# Mutating a nanobody against a Peptidase M15C domain-containing protein

The target is a Peptidase M15C domain-containing protein.

Target sequence: MASLSDTQFDFLQDVYMLLACIMSQGWKVTFGEVARPIEMQEIYVRTGRSKTMNSQHIPRLAIDLNFFKPTPGGGTEYVCTKEAIQGFGDYWEGLNPKNSWGGNWNSFKDTPHFQRRR

Starting nanobody: EVQLVESGGGLVQPGGSLRLSCAASGFLFIIYIMSWVRQAPGKGLEWIGRIGPRGNTKYNPSLESLVTISRDNSKNTLYLQMNSLRAEDTATYYCARNPLGNFFGKDEFAFDVWGQGTTVTVSS

Co-folded model of the target and the binder:
């Protein structure tokens, strides 16, 4: 049985591969939320921003990413649709059976969100 | 320049085993899904299977019992182990690189880099 820190390290290695995949295709990407205190999760559930108290942001097994797609003029544009990010979500889920991208969820879709279940 | 170079082909008797290698250079091998494809003489391309960066594999169901794909990311090398070879396995075997962001695509042959191929002949 892997320790939490071993799982966190495996997750970090997958994040590295995901970021390299994104940037090698000319996309700009920035971090959104990484770690979330349990008290903030309680607020998110109460206000409807999250459906569950079991967020992988709490054990640091999730990250949010902001995506900026390259444009023909040499700049980038922010995108957040499932269709725009699908290739990266599929890449992430292909790295490990426990990896899940929020854009593929059947309910409460969350396209910035990349996680590893423990 | 990006290159894939297969090796390990040759003549093998029916029932035998063979291990093919694919040396990768000129790109960050560890982030790519890699595939093996074969082409029998006078036939079309047949997808053998793929392996993700972390070792997750998927195989053509008709070949699954005969093949094992592995990779050594420290050596930038992809492998195909073939067992219980039959005359129908005579083919040129190619390694190929899946484009980033399209590894679950419907077109198993839309690879952006191909090797030159290595020929396996299964004959008495």
């Amino acid at each position: 049985m892997a320790s939490l820190s071993d799982t966190q390290f495996d997750f970090l290695q997958d994040v590295y591969m995901l970021l390299a995949c994104i940037m090698s295709q000319g996309w700009k990407v920035t971090f959104g939320e990484v770690a979330r205190p349990i008290e903030m999760q309680e607020i998110y559930v109460r206000t409807g921003r999250s459906k569950t108290m079991n967020s992988q942001h709490i054990p640091r097994l999730a990250i949010d990413l902001n995506f900026f797609k390259p444009t023909p003029g040499g700049g980038t544009e922010y995108v957040c649709t499932k269709e725009a990010i699908q290739g990266f979500g599929d890449y992430w889920e292909g790295l490990n059976p426990k990896n899940s991208w929020g854009g593929n969820w059947n309910s409460f879709k969350d396209t910035p969100h990349f996680q590893r279940r423990r | 320049e990006v290159q894939l170079v297969e090796s390990g082909g040759g003549l093998v008797q029916p029932g035998g085993s063979l291990r093919l290698s694919c040396a990768a250079s000129g790109f960050l091998f560890i982030i790519y899904i890699m595939s093996w494809v074969r082409q029998a003489p006078g036939k079309g391309l047949e997808w053998i299977g793929r392996i993700g960066p972390r070792g997750n594999t998927k195989y053509n169901p008709s070949l699954e019992s005969l093949v094992t794909i592995s990779r050594d990311n420290s050596k930038n090398t992809l492998y195909l182990q073939m067992n219980s070879l039959r005359a129908e396995d005579t083919a040129t075997y190619y390694c190929a690189r899946n484009p980033l962001g399209n590894f679950f695509g419907k077109d198993e042959f839309a690879f952006d880099v191909w090797g030159q191929g290595t020929t396996v002949t299964v004959s008495s």

All structures and binding outcomes here are computed, and none has been measured.

## Step 1: L28V+P53V+L100N+F103M

L28V+P53V+L100N+F103M reduces predicted binding relative to the starting nanobody, which remains the reference. Originally, binder P53 rests against target M17 and L95, binder L100 against target C21 and Q25, and binder F103 against target D90, while binder L28 only grazes the surface. The mutant cannot be placed reliably, so the loss cannot be traced to any one mutation.

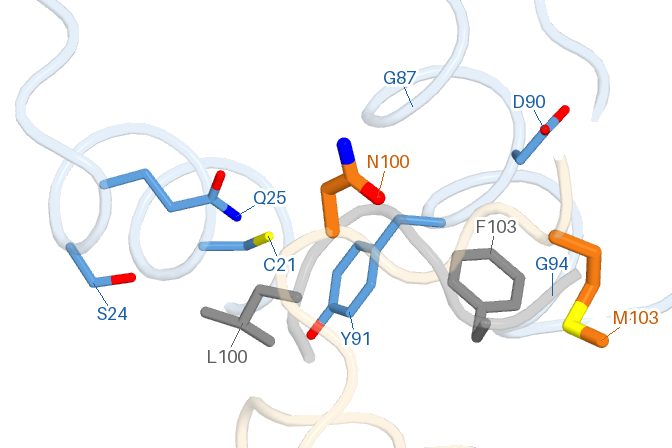
L100N and F103M near target C21, Q25 and D90, with old side chains gray, new ones orange and target residues blue. Throughout, dashed lines are the polar contacts of just the one model drawn; some don't hold up in repeat predictions, and the text doesn't count them.

## Step 2: R54V

R54V alone scores below the reference and is dropped. This CDR2 arginine forms salt bridges with target D10 and D14, hydrogen-bonds to Q13 and lies against M17 and L95. The mutant has no dependable modelled position, but a short, neutral valine presumably cannot replace those polar interactions.

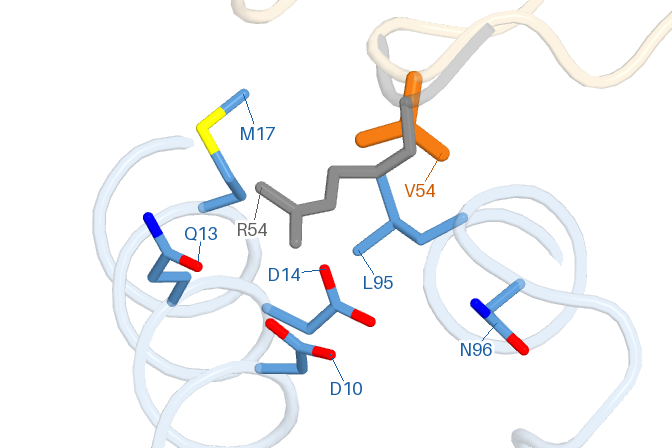
R54V near target D10, Q13, D14 and M17.

## Step 3: I30F

Computed binding goes up with I30F, which becomes the new reference. In CDR1, isoleucine only brushes target Y16 and M17, whereas phenylalanine settles against both and reaches A20. The larger ring probably covers this nonpolar helix face better. Meanwhile, binder I31 trades target M17 for C21, and binder N56 loses its hydrogen bond to the backbone of target G94.

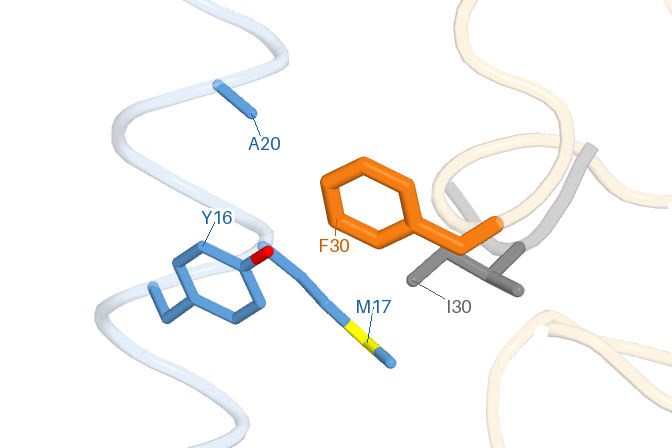
I30F beside target Y16, M17 and A20.

## Step 4: G101F+F103L+F109W

G101F+F103L+F109W leaves predicted binding essentially unchanged and is not kept. Within CDR3, F101 reaches target Q25, G87 and F88, where glycine has no lasting contact. However, L103 gives up the contact F103 has with target Y91, and binder position 109 stays unengaged. A gain and a loss may be cancelling.

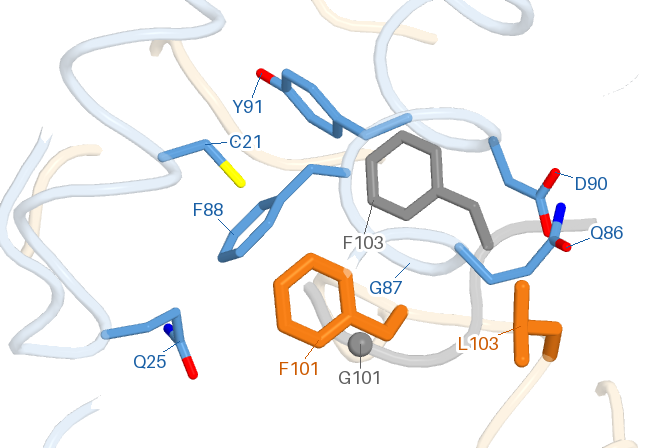
G101F and F103L near target Q25, G87, F88 and Y91.

## Step 5: P99D+L100I+G101F+F109W

The calculation favors P99D+L100I+G101F+F109W, and all four mutations enter the reference. Binder I100 keeps leucine's contact with target C21 and adds Y91, while binder F101 again covers target Q25, G87 and F88. Binder positions 99 and 109 have no stable contact before or after. Broader hydrophobic coverage by CDR3 is a plausible explanation, though no mutation is isolated.

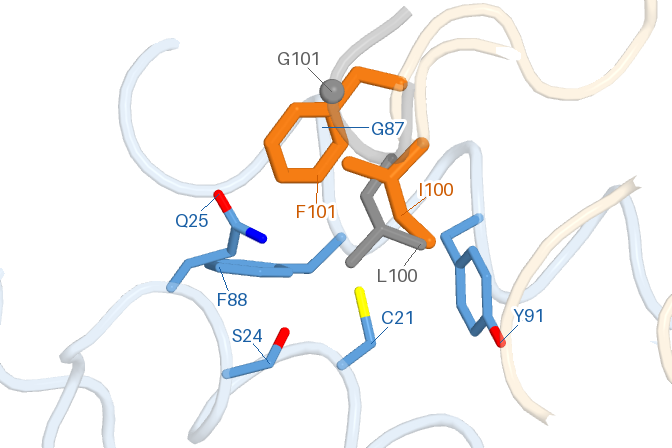
L100I and G101F with target C21, Q25, G87, F88 and Y91.

## Step 6: F30V+I31V+R54V+F103L

F30V+I31V+R54V+F103L is predicted to bind far worse, so the reference stands. Binder V30 retains target M17 but loses Y16 and A20. Binder V54 forfeits arginine's salt bridges and hydrogen bonds and hardly reaches the target. Binder V31 preserves isoleucine's contacts, and L103 keeps target Y91 but loses G94. The shortened side chains at 30 and 54 are the likeliest causes, and a new contact between binder F104 and target Y91 does not compensate.

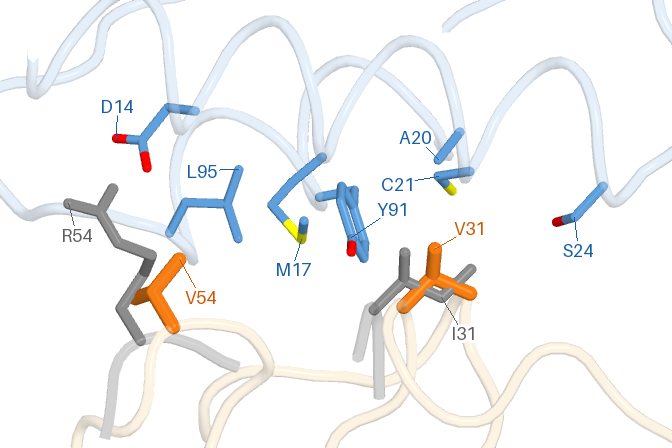
I31V and R54V near target D14, M17, A20, C21 and Y91.

## Step 7: I33T+I100L+E108D+W109F

I33T+I100L+E108D+W109F scores about level with the reference and is set aside. Binder L100 touches target C21 and Y91 just as isoleucine does, and the other mutated positions have no persistent contact in either form. Nearby, binder F101 gains target C21 while binder F103 loses target Y91, which looks like an even trade.

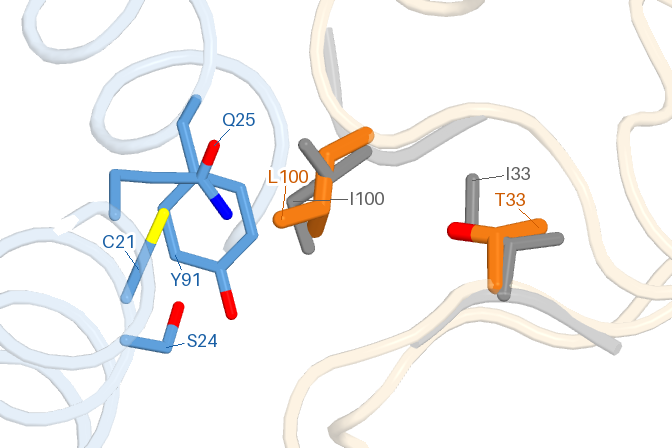
I100L and I33T, shown with target C21, Q25 and Y91.

## Step 8: I100P

With I100P, computed binding goes down, and isoleucine stays. Proline still meets target C21 but no longer reaches Y91. Binder F103 also loses target Y91, and binder F30 loses target A20. Proline's shorter reach and constrained backbone may alter how CDR3 sits, with effects beyond the mutated site.

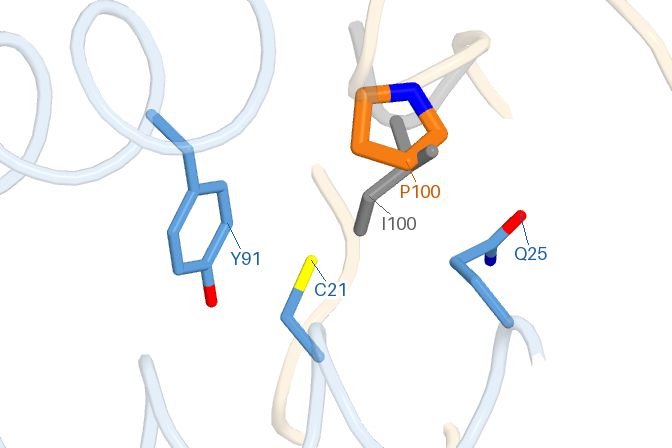
I100P near target C21, Q25 and Y91.

## Step 9: F30I+I31V+R54I

F30I+I31V+R54I is disfavored by the calculation and discarded. Binder I30 holds only target Y16, losing M17 and A20. Binder I54 touches target M17 but offers nothing polar to D10, Q13 or D14. Binder V31 keeps target A20, C21 and the backbone hydrogen bond to Y91, so the other two mutations are more likely responsible.

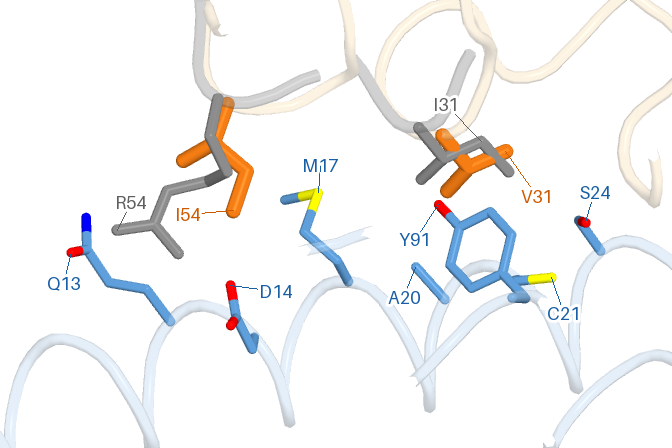
I31V and R54I with target Q13, D14, M17, A20 and C21.

## Step 10: P53A+F101N+F103K

Predicted binding is reduced by P53A+F101N+F103K, and the reference is retained. Binder A53 only skims target M17 and L95, where proline sits snugly. Binder N101 hydrogen-bonds to target Q25 but abandons G87 and F88. Binder K103 loses target Y91 and G94, and binder I100 also slips off Y91. The new hydrogen bond apparently cannot repay so much lost nonpolar contact.

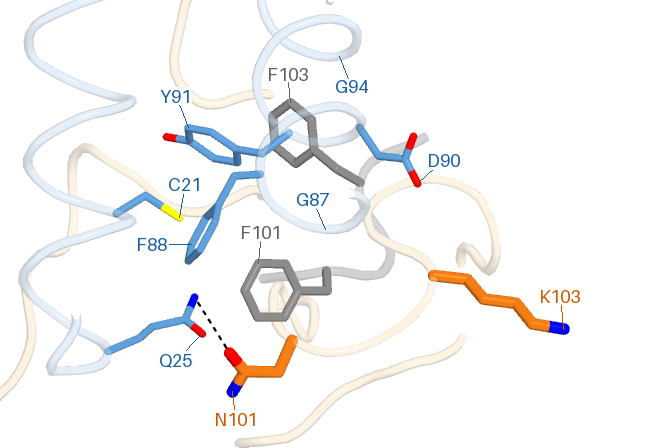
F101N and F103K near target Q25, F88, Y91 and G94.

## Step 11: I100L

On its own, I100L makes no real difference to predicted binding and is not adopted. Leucine keeps target C21 and Y91 and adds Q25. As in step 7, binder F101 gains target C21 and binder F103 loses target Y91. Either isomer seems to fill this site adequately.

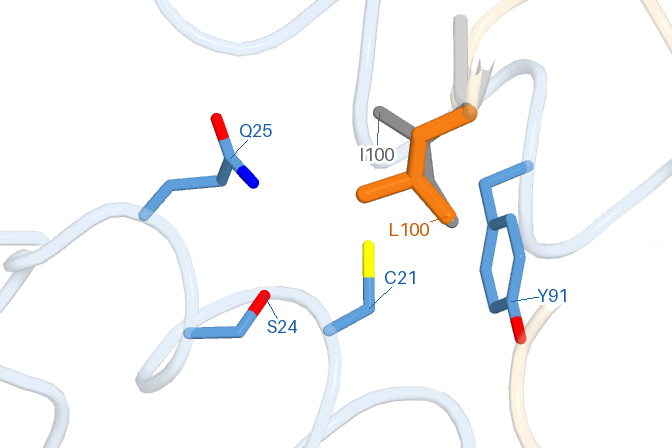
I100L beside target C21, Q25 and Y91.

## Step 12: I31V+R54V+I100P+F103P

I31V+R54V+I100P+F103P scores far below the reference and is rejected. No trustworthy bound arrangement emerges, so there are no new contacts to interpret. R54V and I100P each lower predicted binding alone, and another proline, replacing the ring that meets target Y91 and G94, may further distort CDR3.

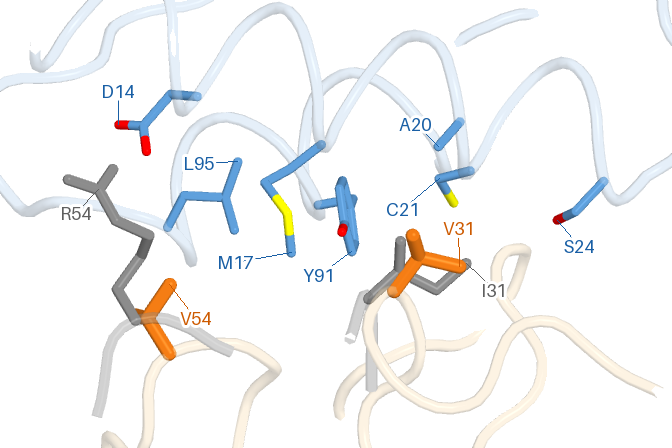
I31V and R54V with target D14, M17, C21 and Y91.

## Step 13: R54T+I100V+F103L

The R54T+I100V+F103L variant is predicted to bind worse and is not carried forward. Binder T54 keeps target M17 and hydrogen-bonds to the backbone of L95, but the salt bridges to D10 and D14 disappear. Binder V100 trades target C21 for Q25, binder L103 loses target G94, and binder P53 loses target M17. Threonine's hydroxyl probably cannot replace arginine's reach and charge, though the other mutations may contribute.

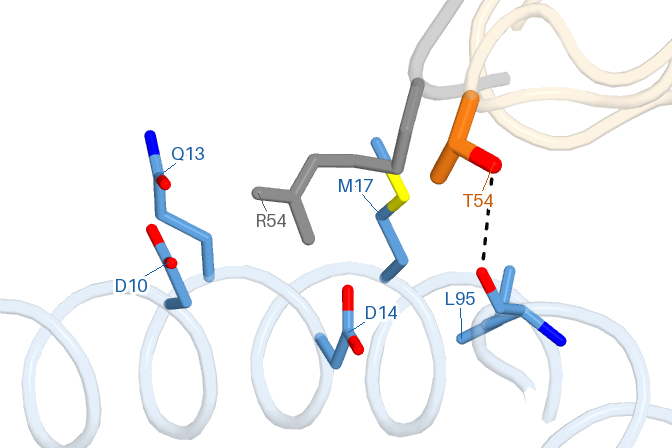
R54T near target D10, D14, M17 and L95.

## Step 14: F30I

The reversion F30I reduces predicted binding, so phenylalanine remains. Isoleucine contacts only target Y16, whereas the ring spans Y16, M17 and A20. This mirrors step 3 with a different CDR3 and supports the idea that the ring's wider coverage matters.

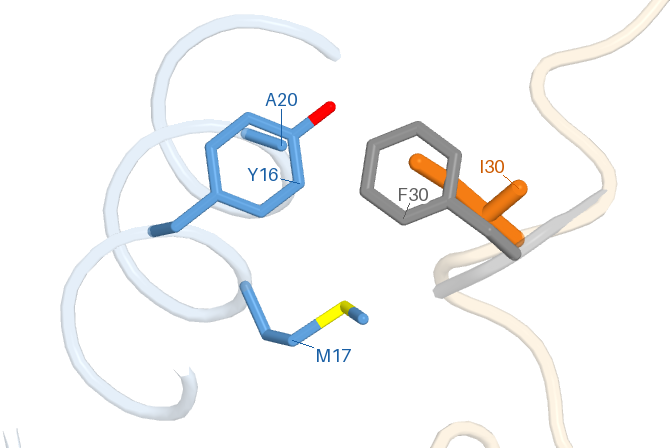
F30I beside target Y16, M17 and A20.

## Step 15: F103I

Computed binding holds roughly steady with F103I, and the reference is unchanged. Phenylalanine lies against target Y91 and G94, while isoleucine finds no lasting partner. The contacts alone do not explain the tie, although the ring may simply contribute little.

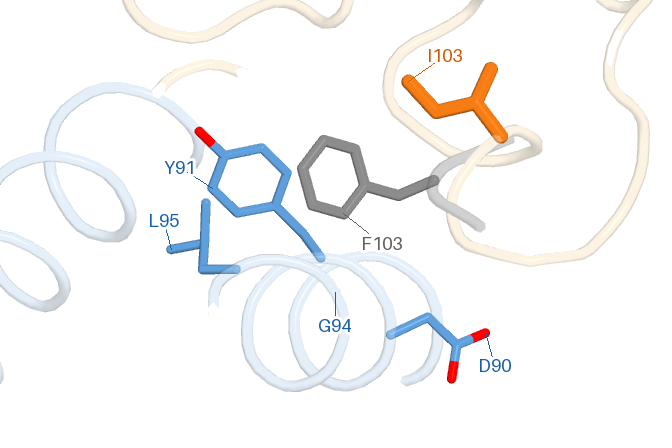
F103I near target D90, Y91, G94 and L95.

## Step 16: I33A+F103L+F104L

I33A+F103L+F104L improves predicted binding and becomes the reference. Binder L103 keeps target Y91 and G94 and adds L95. Binder L104 nestles against target D90, E93 and G94, where phenylalanine merely brushes G94. Binder position 33 has no stable contact either way. The paired leucines may fit this helix better than two rings do, but F103L also appears in tied and disfavored variants, and an indirect effect of I33A cannot be excluded.

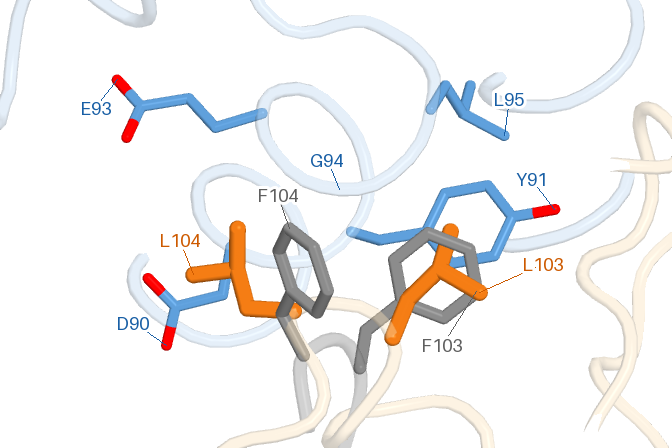
F103L and F104L with target D90, Y91, E93, G94 and L95.

## The resulting design

The best design comes from step 16 and carries I30F+I33A+P99D+L100I+G101F+F103L+F104L+F109W. It is predicted to bind far better than the start, with moderate confidence in its modelled interface.

Final nanobody: EVQLVESGGGLVQPGGSLRLSCAASGFLFFIYAMSWVRQAPGKGLEWIGRIGPRGNTKYNPSLESLVTISRDNSKNTLYLQMNSLRAEDTATYYCARNDIFNLLGKDEWAFDVWGQGTTVTVSS

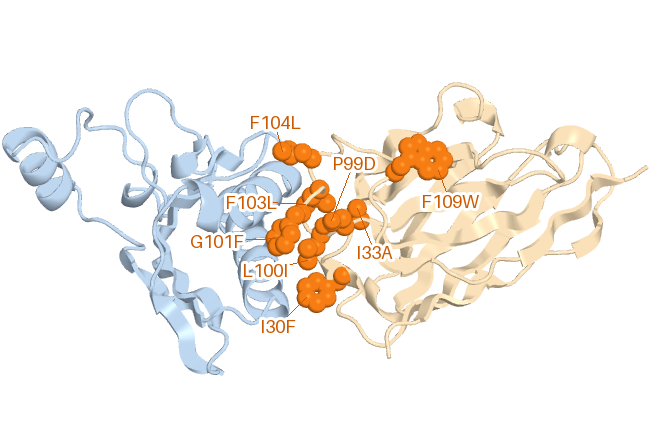
The whole final complex, with the target pale blue, the binder pale orange and side chains that differ from the start as orange spheres.

## What the predictions favor against this target

The predictions favor a mostly hydrophobic binder surface with a charged anchor. That anchor is binder R54, which pairs with target D10 and D14 and hydrogen-bonds to Q13, despite lying near the like-charged target R116. The other best-supported choice is phenylalanine at binder position 30, over target Y16 and M17. Alongside them, binder I31 meets target A20, C21 and Y91, and binder P53 rests on target M17.

In CDR3, the calculation favors isoleucine or leucine at 100, against target C21 and Y91. It also favors designs with F101 over target Q25, G87 and F88, and with leucines at 103 and 104 along target D90 to L95, although those gains come only in combinations.

The changes to avoid, by these predictions, are short neutral residues at binder position 54, smaller aliphatic residues at 30 and proline at 100. Polar residues at 101 and 103 together with alanine at 53 are disfavored as well.